# Mutational analysis of an antibody Fv modelled against a lipid transfer protein

The target was the phosphatidylglycerol/phosphatidylinositol transfer protein of *Anaeramoeba flamelloides*.

Target sequence: MLKLLIVLLLVSTIYCKSWELCSSSEKDILTVKTVSIVPEPIQKGKNVTITFDGTLSEAIKDPANIHLEVYMSGIKIFTKDMDMCTAQNDVPCPISAGEHKLSQSFEVPAFVPTGEFTGKIVATNYDKKEVICIKFDEKIQG

Starting Fv, numbered sequentially along each chain: VH: EVQLVESGGGLVQPGGSLRLSCAASGFTIYDYRISWVRQAPGKGLEWVASIRPDKDITDYADSVKGRFTISADTSKNTAYLQMNSLRAEDTAVYYCARSPPKLHYFDLWGQGTLVTVSS VL: DIQMTQSPSSLSASVGDRVTITCRASQDIYAIFAWYQQKPGKAPKLLIYSASTLQSGVPSRFSGSGSGTDFTLTISSLQPEDFATYYCQQVFDLPYTFGQGTKVEIK

Structure prediction before any mutation:
């Protein structure tokens, strides 16, 4: 148990380097314990699943949005808005306040270049209040 | 003064090894991407390898993968290119170059060091 | 690999001429593209990044344009110090690739 906890802490430290909360995240509805990104490195033409384990301070209600921006070398190459309540999340809206493990999958197009990408994911509730905002610096392989 | 200075070039036989150094001054390589770009005599530019020391991410051109290793020693503010199993087609001037954070363009170049692979 | 094709391979021009060099990518690279200048015996020097952004310290007679697959470097009034070889580069996808170069000679 102690050895497993030490390994989990080391792994968590490494994965925290690939993402961070936005400066606006102090007011976020979701307080995050862990974020996982599967697979890493991200693969062309396959799905990537981002899972947030944390606590919602209030319910998420329809319509709720997920906004994705992706940059390469300072150029925005992709942007997408998705309905959080109809996404591939198995928990239907309204999502109650409390502890949750929330997942969202994104399809990575096969034409995306191999390399390092930066970007931002912003989730907003029905009233436009920020649920979570993360910035990322990830590698895509193919 | 912000600069990169390469060293370690020379004449080596095919199958031999050589280690190039890229010493940085005026900035910390930990905060940048450092790359090697080579230019064969009378030819154009070819990207060889890159390292991000802060994330320990390395990338290599297919022509050198498995033979060359890029590394960085942040305590010496120096990047290295270990070149093994050298071939005649590796003959070139080797430049080290810096990319700004989150950009991949080479905004600072060293003077270059010549590597000649010949029997 | 993304092929970068420059045109022309060389050109001769007089001081004061407007010079245009083109570069074509084998696929859409957005504006993730740069121009470099290399004088004989010297390292390359970044002129333009993100297709159209002039690097600090580069004279305003240099300009870049384009996105997608077609890119242009323009020297509005050629100066004697502009005698050099010019390279285009994409950094959209690995391996990062350069054009074959365009040699500009002053008449």
């Amino acid at each position: 148990m102690l050895k497993l906890l030490i390994v989990l802490l080391l792994v968590s430290t490494i994965y925290c380097k690939s993402w961070e909360l936005c400066s606006s995240s102090e007011k976020d509805i979701l307080t995050v314990k862990t974020v996982s990104i599967v697979p890493e490195p991200i693969q062309k033409g396959k799905n990537v699943t981002i899972t947030f384990d944390g606590t919602l301070s209030e319910a998420i209600k329809d319509p709720a949005n997920i906004h994705l921006e992706v940059y390469m070398s300072g150029i925005k190459i992709f942007t997408k808005d998705m309905d959080m309540c109809t996404a591939q999340n198995d928990v239907p809206c309204p999502i109650s306040a409390g502890e949750h493990k929330l997942s969202q999958s994104f399809e990575v197009p096969a034409f995306v270049p191999t390399g390092e990408f930066t970007g931002k994911i912003v989730a907003t509730n029905y009233d436009k209040k920020e649920v979570i905002c993360i910035k990322f610096d990830e590698k895509i392989q193919g | 003064e912000v600069q990169l200075v390469e060293s370690g070039g020379g004449l080596v036989q095919p199958g031999g090894s050589l280690r190039l150094s890229c010493a940085a001054s005026g900035f910390t390589i930990y905060d940048y991407r450092i790359s090697w770009v080579r230019q064969a005599p009378g030819k154009g530019l070819e990207w060889v390898a890159s390292i991000r020391p802060d994330k320990d991410i390395t990338d290599y051109a297919d022509s050198v993968k498995g033979r060359f290793t890029i590394s960085a020693d942040t305590s010496k503010n120096t990047a290295y290119l270990q070149m093994n199993s050298l071939r005649a087609e590796d003959t070139a001037v080797y430049y080290c170059a810096r990319s700004p954070p989150k950009l991949h363009y080479f905004d600072l170049w060293g003077q270059g060091t010549l590597v000649t692979v010949s029997s | 690999d993304i092929q970068m094709t420059q045109s022309p391979s060389s050109l001769s021009a007089s001081v004061g001429d407007r010079v245009t060099i083109t570069c074509r990518a084998s696929q859409d690279i957005y504006a993730i593209f740069a121009w470099y200048q290399q004088k004989p015996g010297k390292a390359p020097k970044l002129l333009i990044y993100s297709a159209s952004t002039l690097q600090s310290g580069v004279p305003s007679r240099f300009s870049g344009s384009g996105s997608g697959t077609d890119f242009t470097l323009t020297i509005s009034s050629l100066q004697p110090e502009d005698f050099a070889t010019y390279y285009c580069q994409q950094v959209f996808d690995l391996p990062y690739t350069f054009g074959q170069g365009t040699k500009v000679e002053i008449k």

All structures and binding outcomes were computed predictions, not measurements.

## Step 1. VH D56G and P100I

Together, VH D56G in CDR-H2 and P100I in CDR-H3 weakened the predicted interaction. Neither the starting design nor the variant could be placed reliably on the target, so contacts offered no explanation.

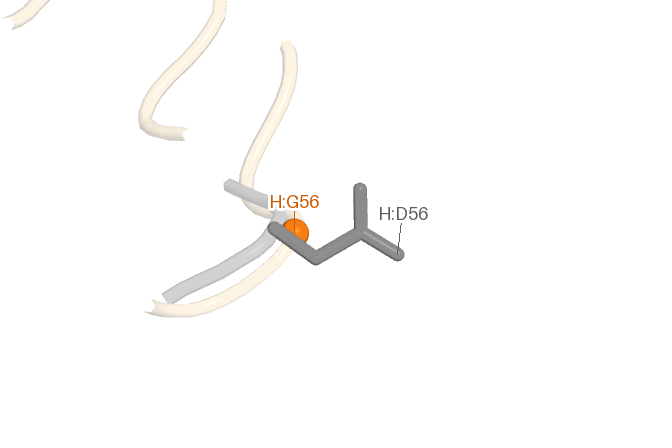
VH D56G, with no target residue near enough to draw; close-ups show old side chains in gray, new ones in orange and target residues in blue. Only one of the repeated predictions is pictured each time, with dashes for its possible hydrogen bonds; the text follows the consensus of the predictions, so the two can differ.

## Step 2. VH K55R and VL Y30F

The binder was changed by VH K55R and VL Y30F, and predicted binding was enhanced. A credible pose emerged, with VH R55 lying against target S18 and engaging target D137 through a salt bridge and a hydrogen bond to its backbone. VL F30, in CDR-L1, rested on target I77. Both pairings were chemically complementary, though neither could be credited alone. This variant became the parent.

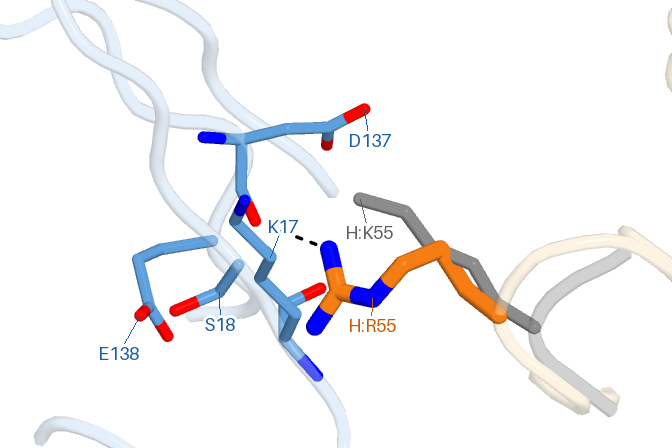
VH K55R with target K17, S18, D137 and E138.

## Step 3. VH K102T

The binder bearing VH K102T performed like the parent in the model and was not retained. Both side chains touched target T118, suggesting that this CDR-H3 contact needed neither length nor positive charge.

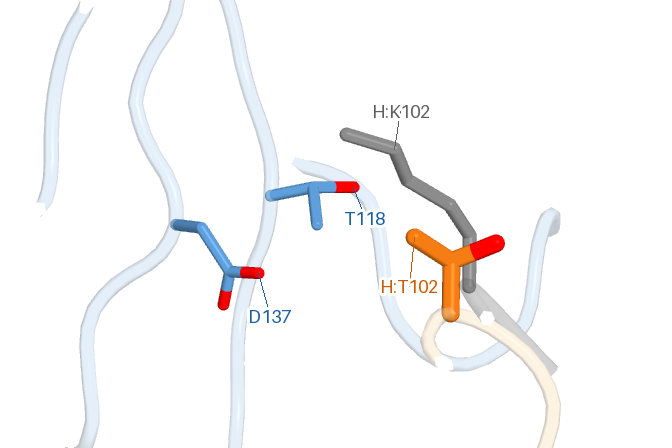
VH K102T with target T118 and D137.

## Step 4. VH L103S

Introducing VH L103S conserved the predicted affinity, and the parent was kept. Serine met target S73 as leucine had, so hydrophobic bulk seemed unnecessary beside this polar loop residue.

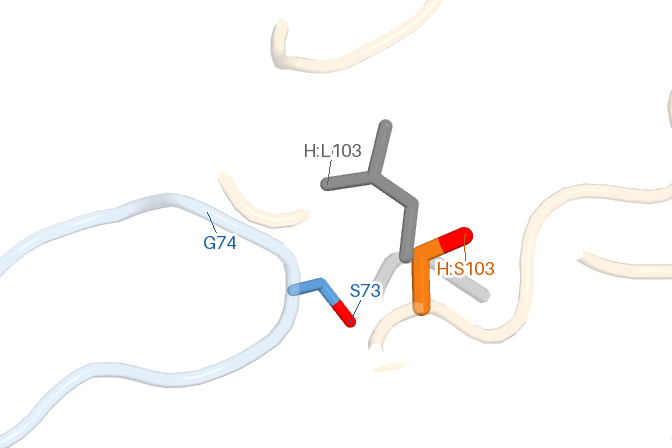
VH L103S with target S73 and G74.

## Step 5. VH D54S and K102H

The variant with VH D54S and K102H was predicted to bind more tightly and replaced the parent. VH S54 grazed target C16, where aspartate had made no stable contact, while VH H102 stayed against target T118. VH H104 also settled on target S73, hydrogen-bonding through its own backbone. Better seating of CDR-H3 may have helped, but the mutations were not separated.

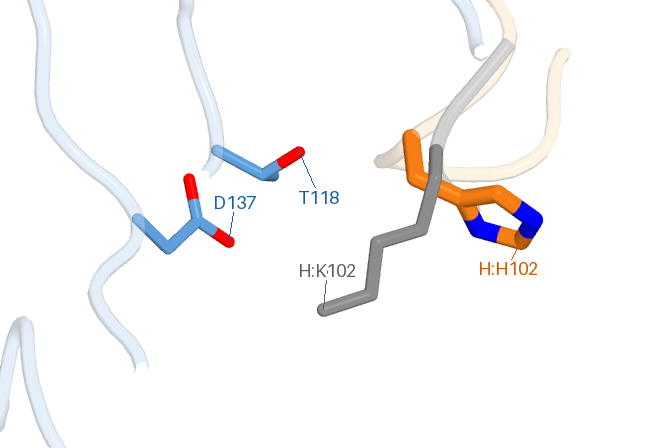
VH K102H with target T118 and D137.

## Step 6. VL I32V

VL I32V strengthened the predicted interaction and was carried forward. Valine preserved the contacts with target M72 and I75, and neighbouring VL A31 now reached I75 too. Removing one methylene probably let CDR-L1 fit this hydrophobic patch more closely.

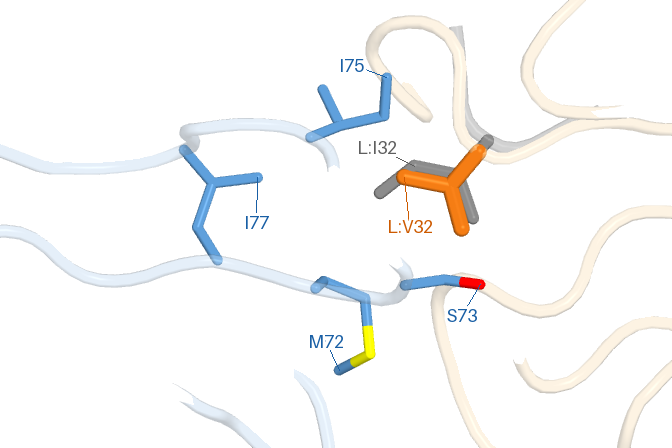
VL I32V with target M72, S73, I75 and I77.

## Step 7. VH L103F with VL A31H and F92I

After VH L103F, VL A31H and VL F92I, predicted binding was severely impaired, and the parent stood. No reliable pose remained. The original residues had touched target S73, I75, and the I77/P113 pair, respectively. Crowding by the new rings or loss of aromatic packing in CDR-L3 could have been responsible.

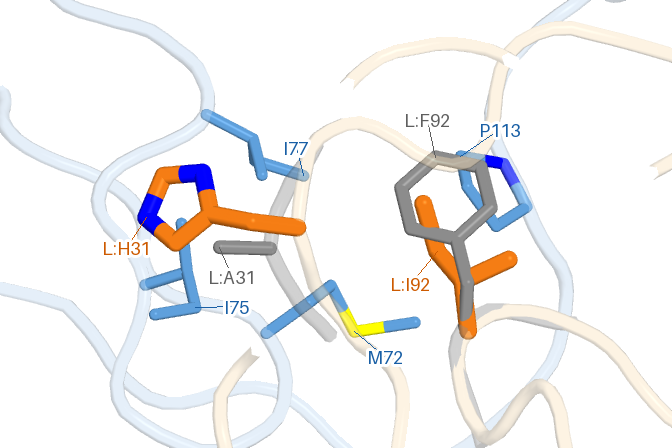
VL F92I and A31H with target M72, I75, I77 and P113.

## Step 8. VH R55K

The binder bearing VH R55K matched the parent in the model and was set aside. Lysine gave up the contact with target S18 and the salt bridge to E138, but kept the salt bridge and hydrogen bond to target D137. Either cation apparently sufficed here.

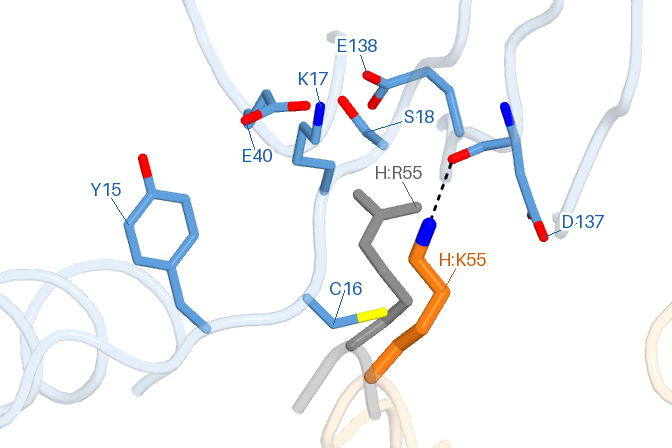
VH R55K with target Y15, C16, K17, S18, E40, D137 and E138.

## Step 9. VH D56K and VL L94S

VH D56K with VL L94S greatly compromised the predicted affinity, so both were discarded. VH position 56 lost its hydrogen bond and packing with target Y15 and only brushed T13. VL S94 lost leucine's packing and main-chain hydrogen bond with target T114, and VH D59 lost its salt bridge to target K139. New contacts, from VL F92 to target M72 and VL D93 to target T114, evidently did not compensate.

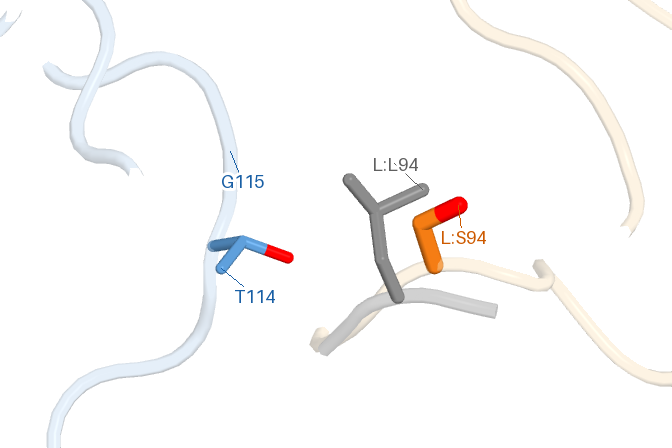
VL L94S with target T114 and G115.

## Step 10. VL F30Y and V32I

The variant combining VL F30Y and V32I was expected to bind less tightly than the parent and was dropped. Both positions kept their partners, and VL F92 gained target M72, but VL A31 left target I75. This mirrored step 6, pointing to the larger isoleucine as the likely cause.

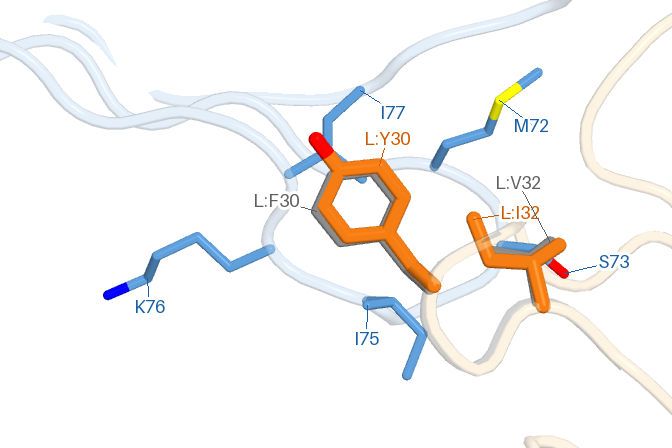
VL V32I and F30Y with target M72, S73, I75, K76 and I77.

## Step 11. VH P101L with VL D93L and L94F

VH P101L, VL D93L and VL L94F sharply weakened the predicted interaction and were not kept. VL L93 still packed on target P113, but lacked aspartate's hydrogen bond to the T114 backbone. VL F94 shifted to target G115, losing the main-chain bond to T114. VH position 101 lost its slight contact with target E116, while VH I57, H102 and L103 lost packing, suggesting a broadly unseated interface.

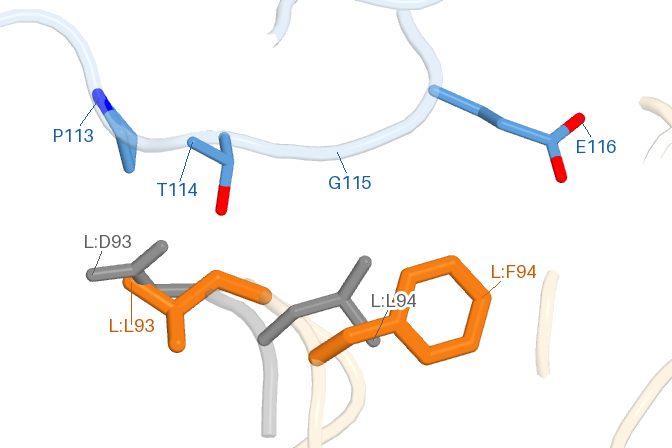
VL D93L and L94F with target P113, T114, G115 and E116.

## Step 12. VH I57L with VL V32T and F92H

The binder was altered by VH I57L, VL V32T and VL F92H, and a large predicted impairment followed, leaving the parent in place. VH L57 kept target E116 but lost K139, and VL H92 kept target P113 but lost I77. VL T32 added target S73 but put a hydroxyl beside hydrophobic M72 and I75. Backbone hydrogen bonds from VH H104 and VL L94 disappeared, although VH T58 and VL V91 formed others. The added polarity probably suited the patch poorly.

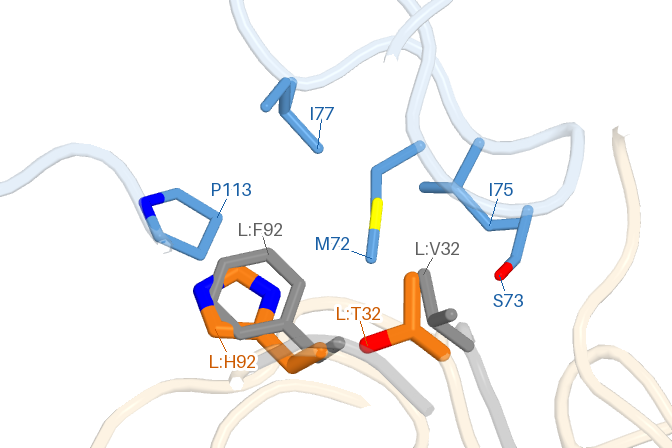
VL V32T and F92H with target M72, S73, I75, I77 and P113.

## Step 13. VL S50I, V91A and L94R

The binder bearing VL S50I, V91A and L94R fell far below the parent in the model and was discarded. VL S50, in CDR-L2, had skimmed target S73 and I75, VL V91 had skimmed target M72 and S73, and VL L94 had held target T114. The variant had no dependable pose, leaving the cause unresolved.

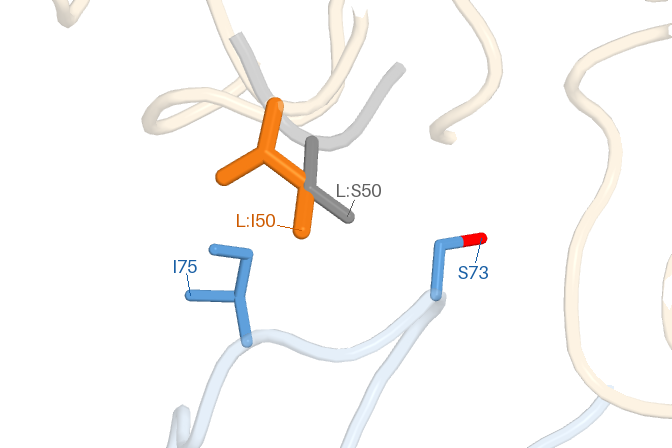
VL S50I with target S73 and I75.

## Step 14. VH Y105W with VL F30M and F92W

Introducing VH Y105W, VL F30M and VL F92W markedly reduced the predicted affinity, and none was retained. Each position kept its partners: target S73, I77, and I77 with P113, respectively. However, VH H104 and VL A31 lost packing, and VL L94 lost its main-chain bond to target T114. The bulky tryptophans may have displaced their neighbours.

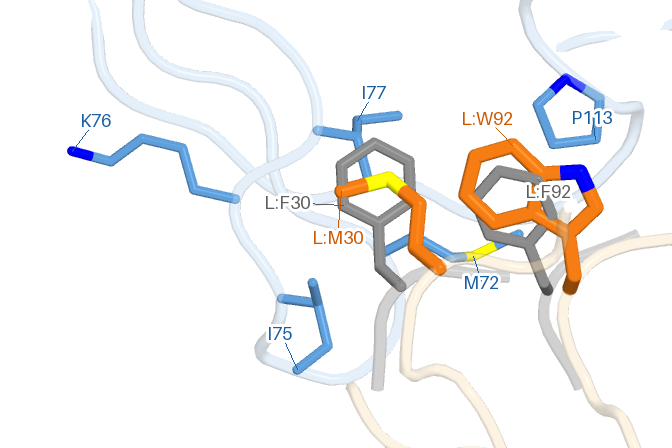
VL F92W and F30M with target M72, I75, K76, I77 and P113.

## Step 15. VH D56G, I57F and L103R

The variant with VH D56G, I57F and L103R was predicted to bind more tightly and became the parent. VH G56 largely released target Y15, but VH F57 added target E138 to its contacts with E116 and K139, and VH R103 reached target G74 as well as S73. VH Y30 and R52 gained packing on target C16 and E116, respectively, and VH R55 formed a salt bridge with target E40. These gains seemingly outweighed the packing lost by VH Y105 and VL A31, though no mutation was isolated.

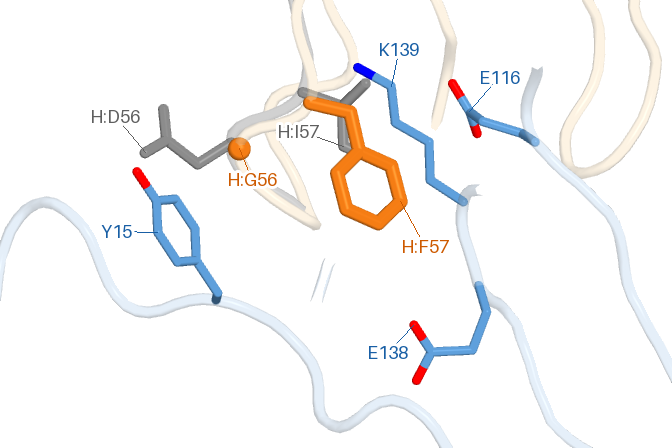
VH I57F and D56G with target Y15, E116, E138 and K139.

## Step 16. VL F30Y

VL F30Y left the predicted interaction essentially unchanged and was not adopted. Either ring lay against target I77, so the hydroxyl appeared unimportant, supporting the interpretation of step 10.

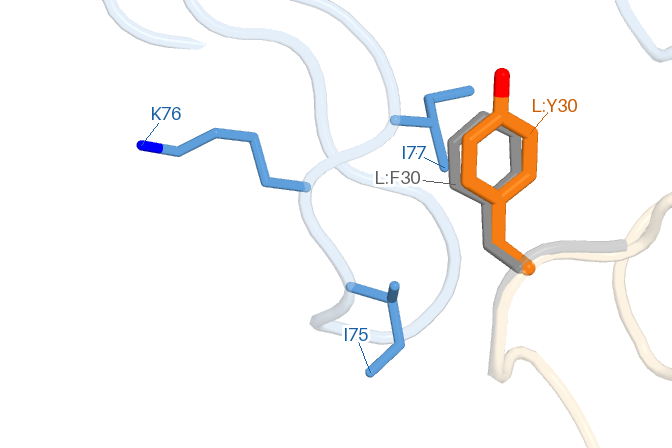
VL F30Y with target I75, K76 and I77.

## The final design and the preferences of the target

The best design came from step 15 and carried VH D54S, K55R, D56G, I57F, K102H and L103R, with VL Y30F and I32V. It had a confidently modelled interface and far better predicted binding than the start.

Final sequence: VH: EVQLVESGGGLVQPGGSLRLSCAASGFTIYDYRISWVRQAPGKGLEWVASIRPSRGFTDYADSVKGRFTISADTSKNTAYLQMNSLRAEDTAVYYCARSPPHRHYFDLWGQGTLVTVSS VL: DIQMTQSPSSLSASVGDRVTITCRASQDIFAVFAWYQQKPGKAPKLLIYSASTLQSGVPSRFSGSGSGTDFTLTISSLQPEDFATYYCQQVFDLPYTFGQGTKVEIK

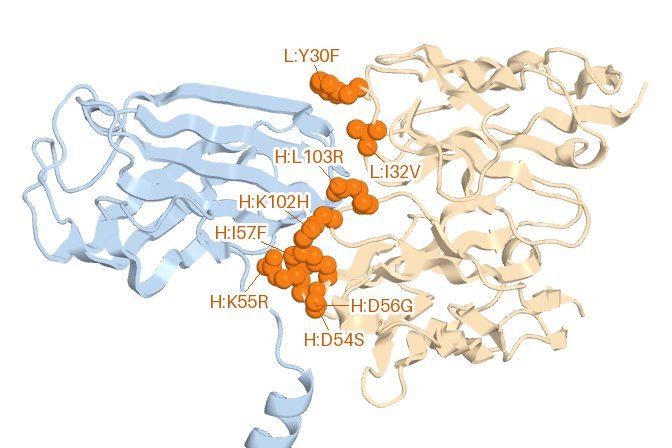
The final complex, with the target pale blue, the binder pale orange and side chains differing from the start as orange spheres.

On the VH side, the predictions favored cations facing the target's acidic residues: VH R33 and R52 at E116, and VH R52 and a basic residue at position 55 at D137. VH F57 covered target E116, E138 and K139, VH D59 paired with K139, and VH Y30 and S54 hydrogen-bonded to the target backbone around C16. VH positions 102 and 103 tolerated varied side chains, while VH H104 held target S73.

On the VL side, they favored closely fitted, largely nonpolar side chains against target M72, I75, I77 and P113: an aromatic ring at VL 30, valine rather than isoleucine at VL 32, and phenylalanine at VL 92. VL D93 and L94 secured the backbone of target T114. Every variant that replaced VL F92 or L94 was predicted to bind far worse, although each carried other mutations. The predictions thus argued against disturbing CDR-L3 or adding bulk or polarity at the hydrophobic patch.